Researcher: How can a small protein grip a surface where exposed aromatic rings, which favor oily partners, lie beside acidic loops, which are costly to strip of water? That is the problem at this site on a HAD family hydrolase from Lachnospiraceae.

Target: MDIKGILFDKDGTLIEFHSFWVQAAKRVVPEFLAENQISPDQEHVDVVMEAMGVFGDDIDPNGALAYKSNKEIAEEITEALASKGIYIDSRKAQEQIVRLFEKIVTDSQMQFQTFTDLPELFQQLKKRQIRIGIATTDTIASTRHCLRKLQIEDLIDYVGADDGVARPKPDPDMFETFCKAYGLEPEEVAVVGDTYNDMRFAKNCKGKAVGVLSGVSRKEDFQDLADVVLPSVADIFSILDQGEEKEECSEWQRSL

Starting minibinder: SSRRREIELRRAAFMLRIAESALSRLEEKAAENGEGDAGFTPEDLDKALFLRSFIRFLRRFLQ

Structure prediction before any mutation:
């Protein structure tokens, strides 16, 4: 099938949220140490990060943040520091950690993370004369804010979001509006999303259903509705480059 | 996979509690100045819009 338009979901599809946790912890820990008059050198940072279950860019499955209440997390941290001869009241530590995480999530330097260079991805799609749309359940205000922050708003042909008028997916309204605006047949349009509802949306509209594993769903959550399942939108060219044998069509694609 | 999914769900729940608390504080501050989003400073509106998207994602993840 020849794809001439793509409708992307936003959250969990274009925007990556899983690594936000580690990013936040890496900012919180030095401030926590400083508030307790502890030098934020690598040794002290590592002690607190490991007590929280963070090792490099990953989370220990048995780590404090994965399983524990805020009180229990604070206890893990204070116990780890105590083993190094550093003593902090556990209730003080709890208050500090919660407050500092709240501060970091509201910091104006909070950044949307993505699975790939979206401006570059969308420019390559435009070179192929593929129409680019967004179909999201988020509000129009939040959606346009996000697209501007990601510097992709000017690369997108259609923005379908909650504006009080558009009917939300899986209703065909946004899909049909996109097709009509750009002279597209349903079979020429792929819907790319991270939920079962996105797959239903594609099928209701007779478009190609493309699931991504980057958001809320596992492969089994798509059941048999997804026509293709990709690790993320970074792999979108695999559905466009049928027969392109020389590109990075890698061996790992077969392991899925 | 169920162990990794369980961990991801608990991580999301922690972040949801934090994000909801942060958004509530911004909304309380804005309510002193006007109804709905009109009460936000431009900076606080930027933060609120981000937090709303983040909370929607986390809630979908947790069901």
């Amino acid at each position: 099938m020849d794809i001439k338009g793509i409708l992307f979901d936003k959250d969990g599809t274009l925007i990556e949220f899983h690594s936000f946790w580690v990013q936040a912890a890496k900012r919180v820990v030095p401030e926590f140490l400083a508030e307790n008059q502890i030098s934020p050198d690598q040794e002290h940072v590592d002690v607190v990060m490991e007590a929280m279950g963070v090792f490099g860019d990953d989370i220990d499955p048995n780590g404090a943040l994965a399983y524990k209440s805020n009180k229990e997390i604070a206890e893990e941290i204070t116990e780890a520091l105590a083993s190094k001869g550093i003593y902090i009241d556990s209730r003080k530590a709890q208050e500090q950690i919660v407050r500092l995480f709240e501060k970091i999530v509201t910091d104006s330097q909070m950044q949307f993370q993505t699975f790939t260079d979206l401006p570059e991805l969308f420019q390559q799609l435009k070179k192929r004369q593929i129409r680019i749309g967004i179909a999201t359940t988020d509000t129009i205000a939040s959606t346009r804010h996000c697209l501007r922050k990601l510097q992709i708003e000017d690369l997108i042909d259609y923005v379908g979001a909650d504006d009080g008028v558009a009917r939300p997916k899986p209703d065909p309204d946004m899909f049909e509006t996109f097709c009509k605006a750009y002279g597209l047949e349903p079979e020429e349009v792929a819907v790319v999303g991270d939920t079962y509802n996105d797959m239903r949306f594609a099928k209701n509209c007779k478009g190609k259903a493309v699931g991504v594993l980057s958001g809320v769903s596992r492969k089994e959550d798509f059941q048999d509705l997804a026509d293709v399942v990709l690790p993320s939108v970074a792999d979108i060219f695999s559905i466009l480059d049928q027969g392109e044998e020389k590109e990075e069509c890698s061996e790992w694609q077969r392991s899925l | 996979s169920s162990r990794r999914r369980e961990i991801e769900l608990r991580r999301a729940a922690f972040m949801l509690r934090i994000a909801e608390s942060a958004l509530s504080r911004l909304e309380e501050k804005a309510a002193e100045n006007g109804e709905g989003d009109a009460g936000f400073t431009p900076e606080d509106l930027d933060k609120a819009l981000f937090l709303r998207s983040f909370i929607r994602f986390l809630r979908r993840f947790l069901q």

Modeller: All the structures here are models, and the effects on binding are predicted from them rather than measured. The 63-residue binder meets the target with two helices, and each round is compared with the current lead, the best design so far.

Researcher: What do I7G and E8A do together in the binder's first helix?

Modeller: The calculation rates the pair level with the start, which remains the current lead. Glycine gives up most of I7's packing against target P61, A66 and Y67, and alanine loses E8's salt bridge to target R218. Neither contact seems essential, though small gains elsewhere may compensate.

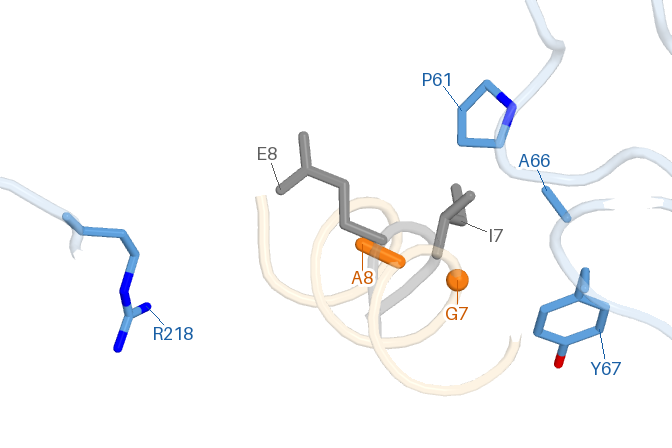
I7G and E8A near target P61, A66, Y67 and R218, with old side chains gray, new ones orange and target residues blue. These views use one predicted model apiece and draw its polar contacts as dashes; the text goes by what most predictions agree on, which may be fewer bonds.

Researcher: And M15L, in the same helix?

Modeller: Predicted binding is essentially unchanged, so methionine stays. Leucine still touches target W21 and trades F20 for F101. Either hydrophobic side chain apparently suits this aromatic patch.

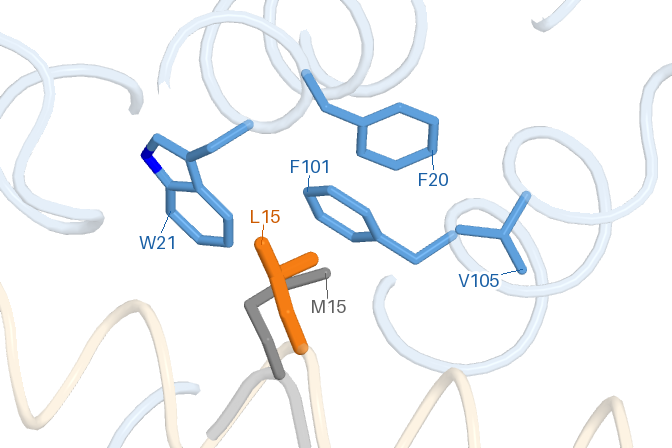
M15L with target F20, W21, F101 and V105.

Researcher: What about F57L, in the second helix?

Modeller: It is predicted to strengthen binding and becomes the current lead. Phenylalanine lies against target D11, G12, F17 and V216, whereas leucine keeps D11 and reaches I15 and E16. A smaller, branched side chain may fit this loop more comfortably, although contacts also shift along the first helix.

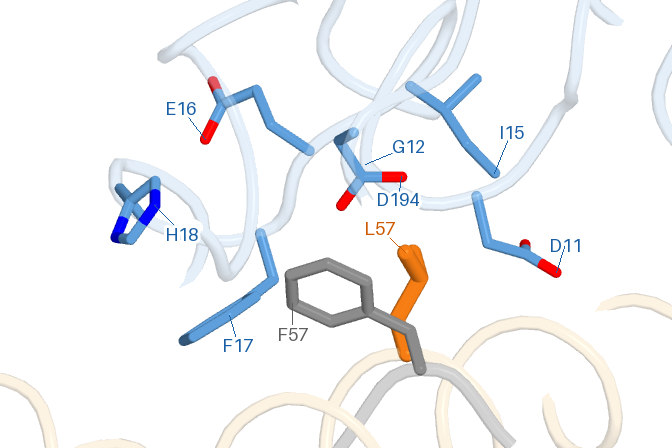
F57L among target D11, G12, I15, E16 and F17.

Researcher: How does R56E fare next door?

Modeller: The calculation disfavors it, and it is dropped. Arginine forms a salt bridge with target D11, hydrogen-bonds to T137 and rests against D138. Glutamate hardly reaches either aspartate, and its negative charge is probably unwelcome between them.

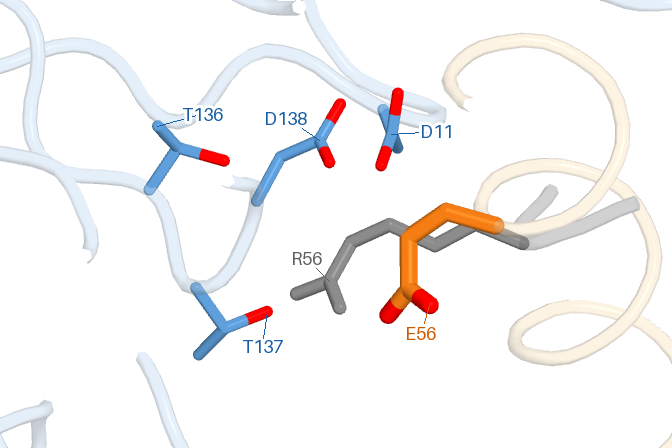
R56E beside target D11, T137 and D138.

Researcher: What happens with E6M, early in the first helix?

Modeller: It makes no real difference by the score and is not kept. Glutamate has no consistent partner, while methionine reaches target I59. An extra hydrophobic touch here seems to be worth little.

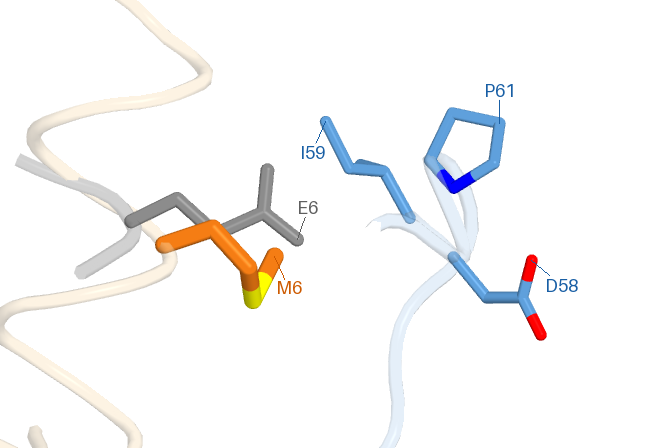
E6M near target D58, I59 and P61.

Researcher: And R11Y, further along that helix?

Modeller: The prediction is a tie, so the current lead stands. Arginine lies against target W21 and hydrogen-bonds to the G53 backbone. Tyrosine loses that bond but spreads across W21, I59, L65 and A66, perhaps an even exchange of polar for nonpolar contact.

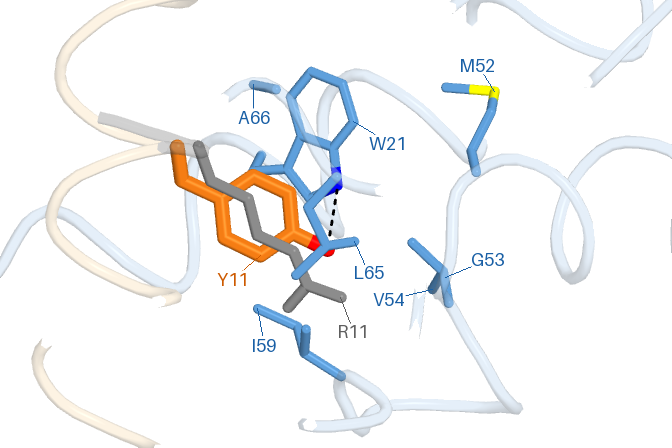
R11Y with target W21, G53, I59, L65 and A66.

Researcher: What does K47E do in the second helix?

Modeller: It is predicted to destabilize the complex severely and is rejected. Lysine rests against target T106, but with glutamate the model finds no reliable placement for the binder. Target D107 is nearby, so repulsion is plausible, though the one known contact cannot explain so large a loss.

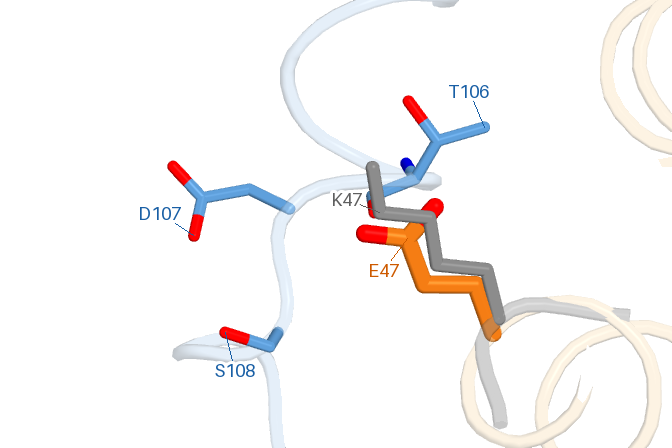
K47E beside target T106, D107 and S108.

Researcher: What about L58F, later in that helix?

Modeller: The calculation is indifferent, and leucine stays. It already touches target F17, and phenylalanine adds F20. Simply covering more of the aromatic surface brings no evident gain.

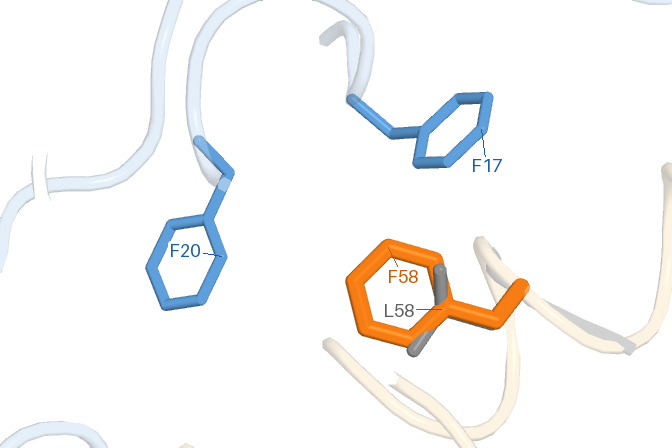
L58F against target F17 and F20.

Researcher: And F14L, back in the first helix?

Modeller: This change is predicted to weaken binding, so it is discarded. Phenylalanine spans target W21, I73 and F101, while leucine reaches only W21. Binder M15 and I18 each lose a contact too. The broad ring seems to hold this hydrophobic cluster together.

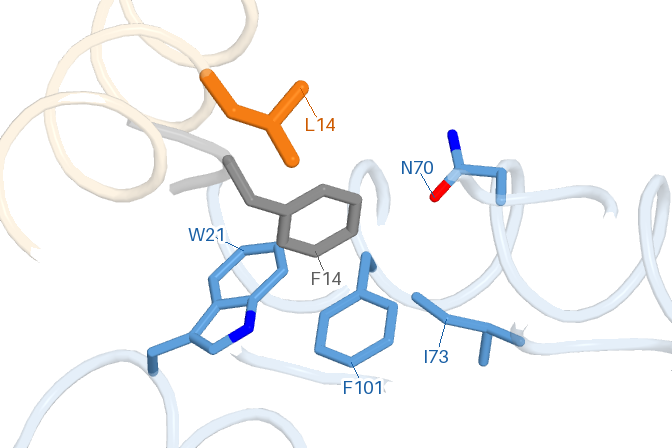
F14L with target W21, N70, I73 and F101.

Researcher: How does F54W compare, in the second helix?

Modeller: By the score it is inferior, and phenylalanine is retained. Both rings contact target F17 and F20, and tryptophan adds F112. The contacts do not explain the loss, though the bulkier ring may be awkward to accommodate.

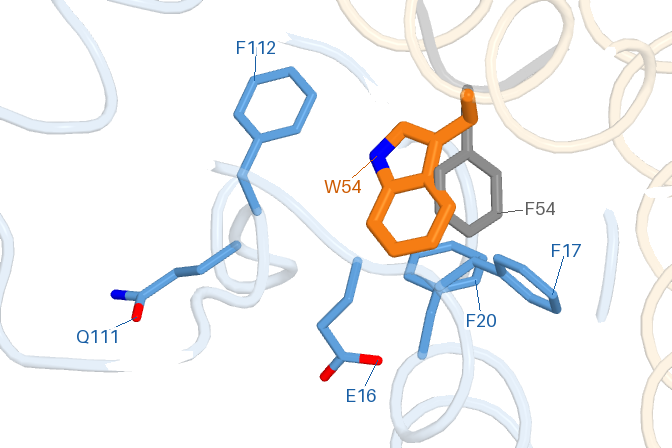
F54W with target F17, F20 and F112.

Researcher: What comes of pairing R10M with R11H in the first helix?

Modeller: Predicted stability stays about the same, and neither is adopted. Position 10 moves from target L65 and A66 to Y67 and K68. Histidine 11 keeps W21, now with a hydrogen bond, adds I59, and bonds to the backbone of M52 instead of G53. Arginine appears replaceable at both positions.

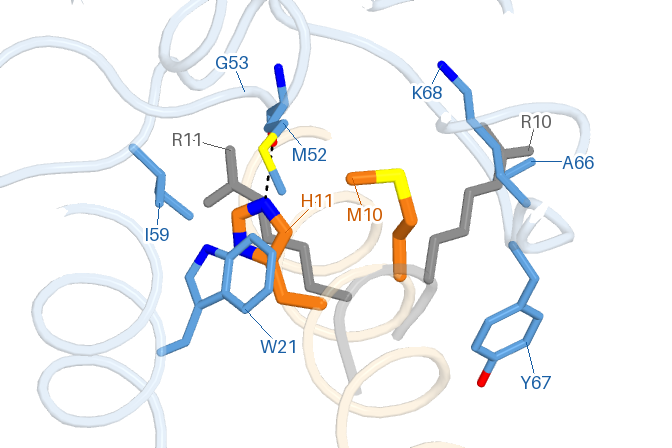
R10M and R11H near target W21, M52, G53, I59, A66, Y67 and K68.

Researcher: And L49M, R60Y and F61V together in the second helix?

Modeller: The trio is disfavored by the calculation and set aside. Methionine keeps leucine's contacts with target A141 and H145. Tyrosine gives up arginine's salt bridges to target D9 and D194 and its bond to the D11 backbone, instead hydrogen-bonding to D194 and lying against D11, T195 and V216. Valine keeps target F17 but loses H18. No single change can be blamed.

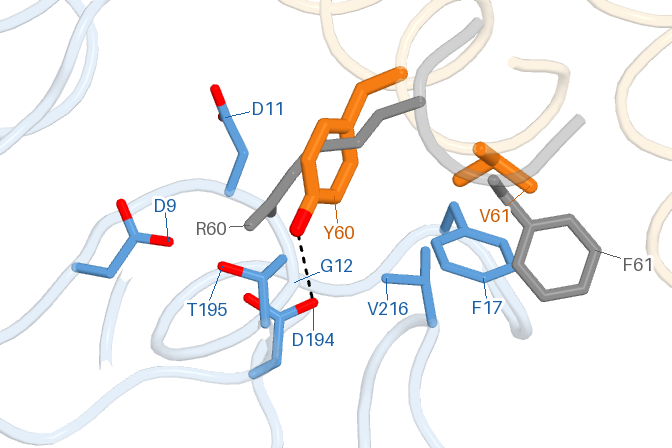
R60Y and F61V near target D9, D11, F17, D194, T195 and V216.

Researcher: What about S21Y in the first helix with D46H in the second?

Modeller: Together they are predicted to weaken binding sharply, so both are dropped. In the current lead, serine hydrogen-bonds to target E102, and aspartate bonds to target H145 and pairs with K149. The variant has no dependable modelled arrangement. Crowding by tyrosine, loss of the salt bridge, or both could be responsible.

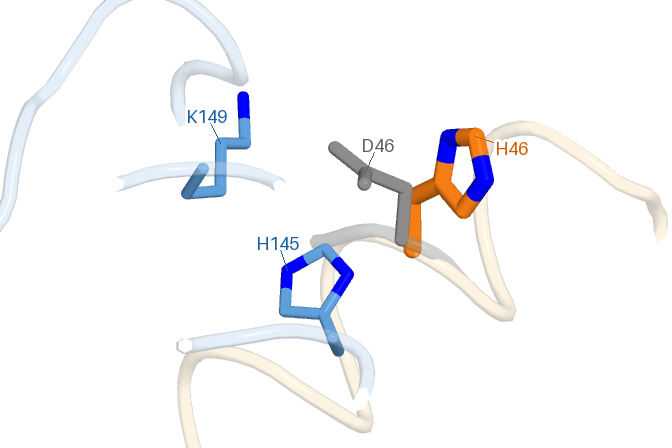
D46H beside target H145 and K149.

Researcher: How does R60H do on its own?

Modeller: It is superior by the score and takes over as the current lead. Histidine gives up the salt bridges to target D9 and D194, but keeps the D11 backbone bond and hydrogen-bonds to D194. Binder S53 also gains bonds to target D138 and the S142 backbone. A compact polar ring may let the helix settle better, so this acidic pocket need not be met with arginine.

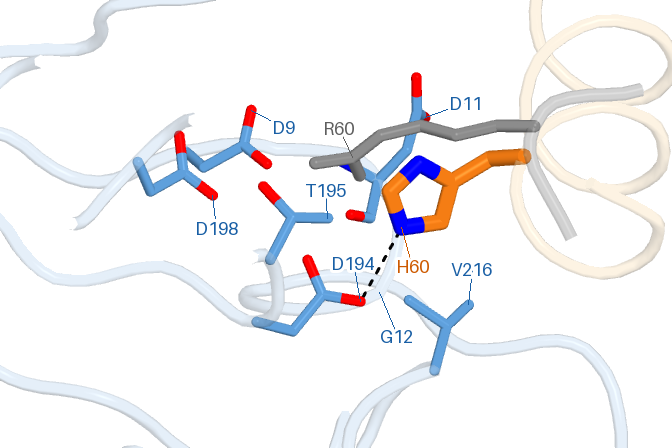
R60H among target D9, D11, G12 and D194.

Researcher: What do L9K and R10Y do in the first helix?

Modeller: The pair is predicted to stabilize the complex, and both enter the current lead. Position 9 only grazes target A66, before and after. Arginine 10 sits near the like charge of target K68, while tyrosine removes that repulsion and lies against M52, F55, L65, K68 and I73. That broad packing could be the reason, since methionine also removed the charge in a round that brought no gain. Lysine's share cannot be separated, however.

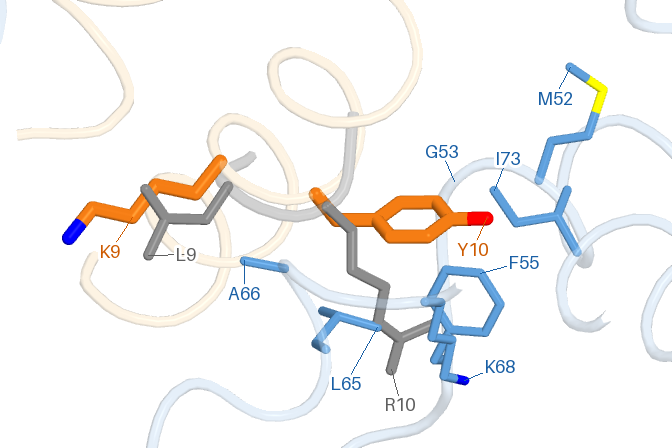
R10Y and L9K near target M52, F55, L65, A66, K68 and I73.

Researcher: And E6D in the first helix, with R56S and F61I in the second?

Modeller: The calculation favors this combination, making it the current lead. Position 6 remains only loosely in touch with the target. Serine gives up arginine's bonds to target T137 and its salt bridge to D138, but hydrogen-bonds to D11 and still touches D138. Isoleucine keeps target F17 while releasing G12, G215 and V216. The contacts do not clearly explain the gain, and no change can be credited alone. Still, position 56 can apparently do without a positive charge, so glutamate's earlier loss may owe more to its negative one.

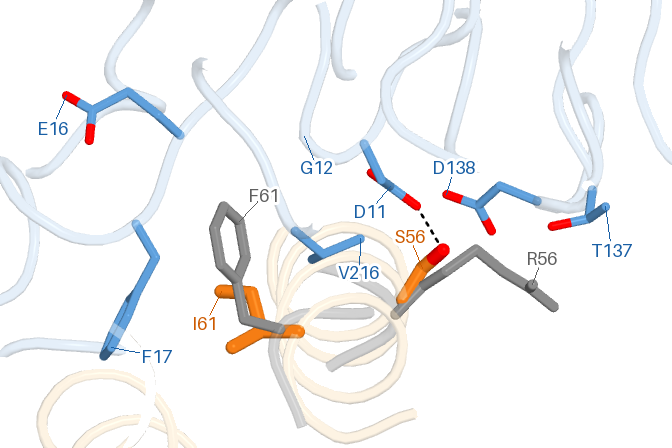
R56S and F61I with target D11, G12, F17, T137, D138 and V216.

Researcher: Where does that leave the design?

Modeller: That lead is the best overall, far superior to the start by the score, and its interface is modelled with confidence. It carries E6D, L9K, R10Y, R56S, F57L, R60H and F61I. In its model Y10 rests against target Y67, so that ring's exact partners are uncertain.

Final sequence: SSRRRDIEKYRAAFMLRIAESALSRLEEKAAENGEGDAGFTPEDLDKALFLRSFISLLRHILQ

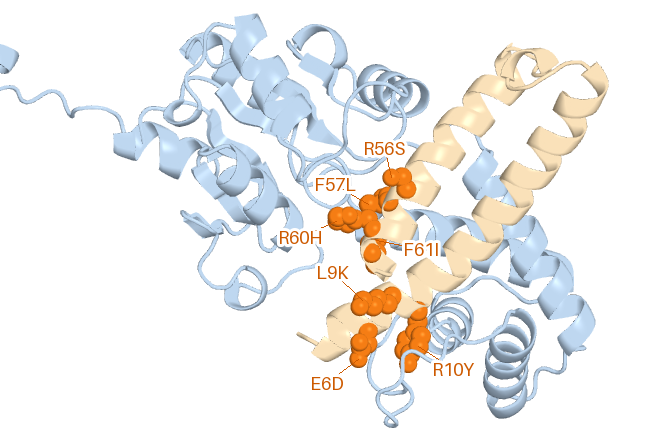
The final complex, with the target pale blue, the binder pale orange and side chains that differ from the start as orange spheres.

Researcher: What, then, does this target want from a binder?

Modeller: The predictions favor a hydrophobic core with carefully sized side chains. Binder F14, M15 and I18 cover the target patch around W21 and F101, while F50 and F54 cover the one around F20. Phenylalanine is preferred to leucine at 14 and to tryptophan at 54, whereas leucine is preferred at 57. Tyrosine at 10 is favored, at least alongside lysine at 9.

Facing the acidic loops, the predictions favor compact hydrogen-bonding residues: histidine at 60 and, with its accompanying changes, serine at 56. They also support keeping K47 by target T106, and the polar pairings of binder S21 with target E102 and binder D46 with target H145 and K149, though those two are only tested together. Positions 6, 7, 8, 11, 15 and 58 look more tolerant. The calculations argue against glutamate at 47 or 56, and against assuming that a larger side chain or an extra contact will improve binding.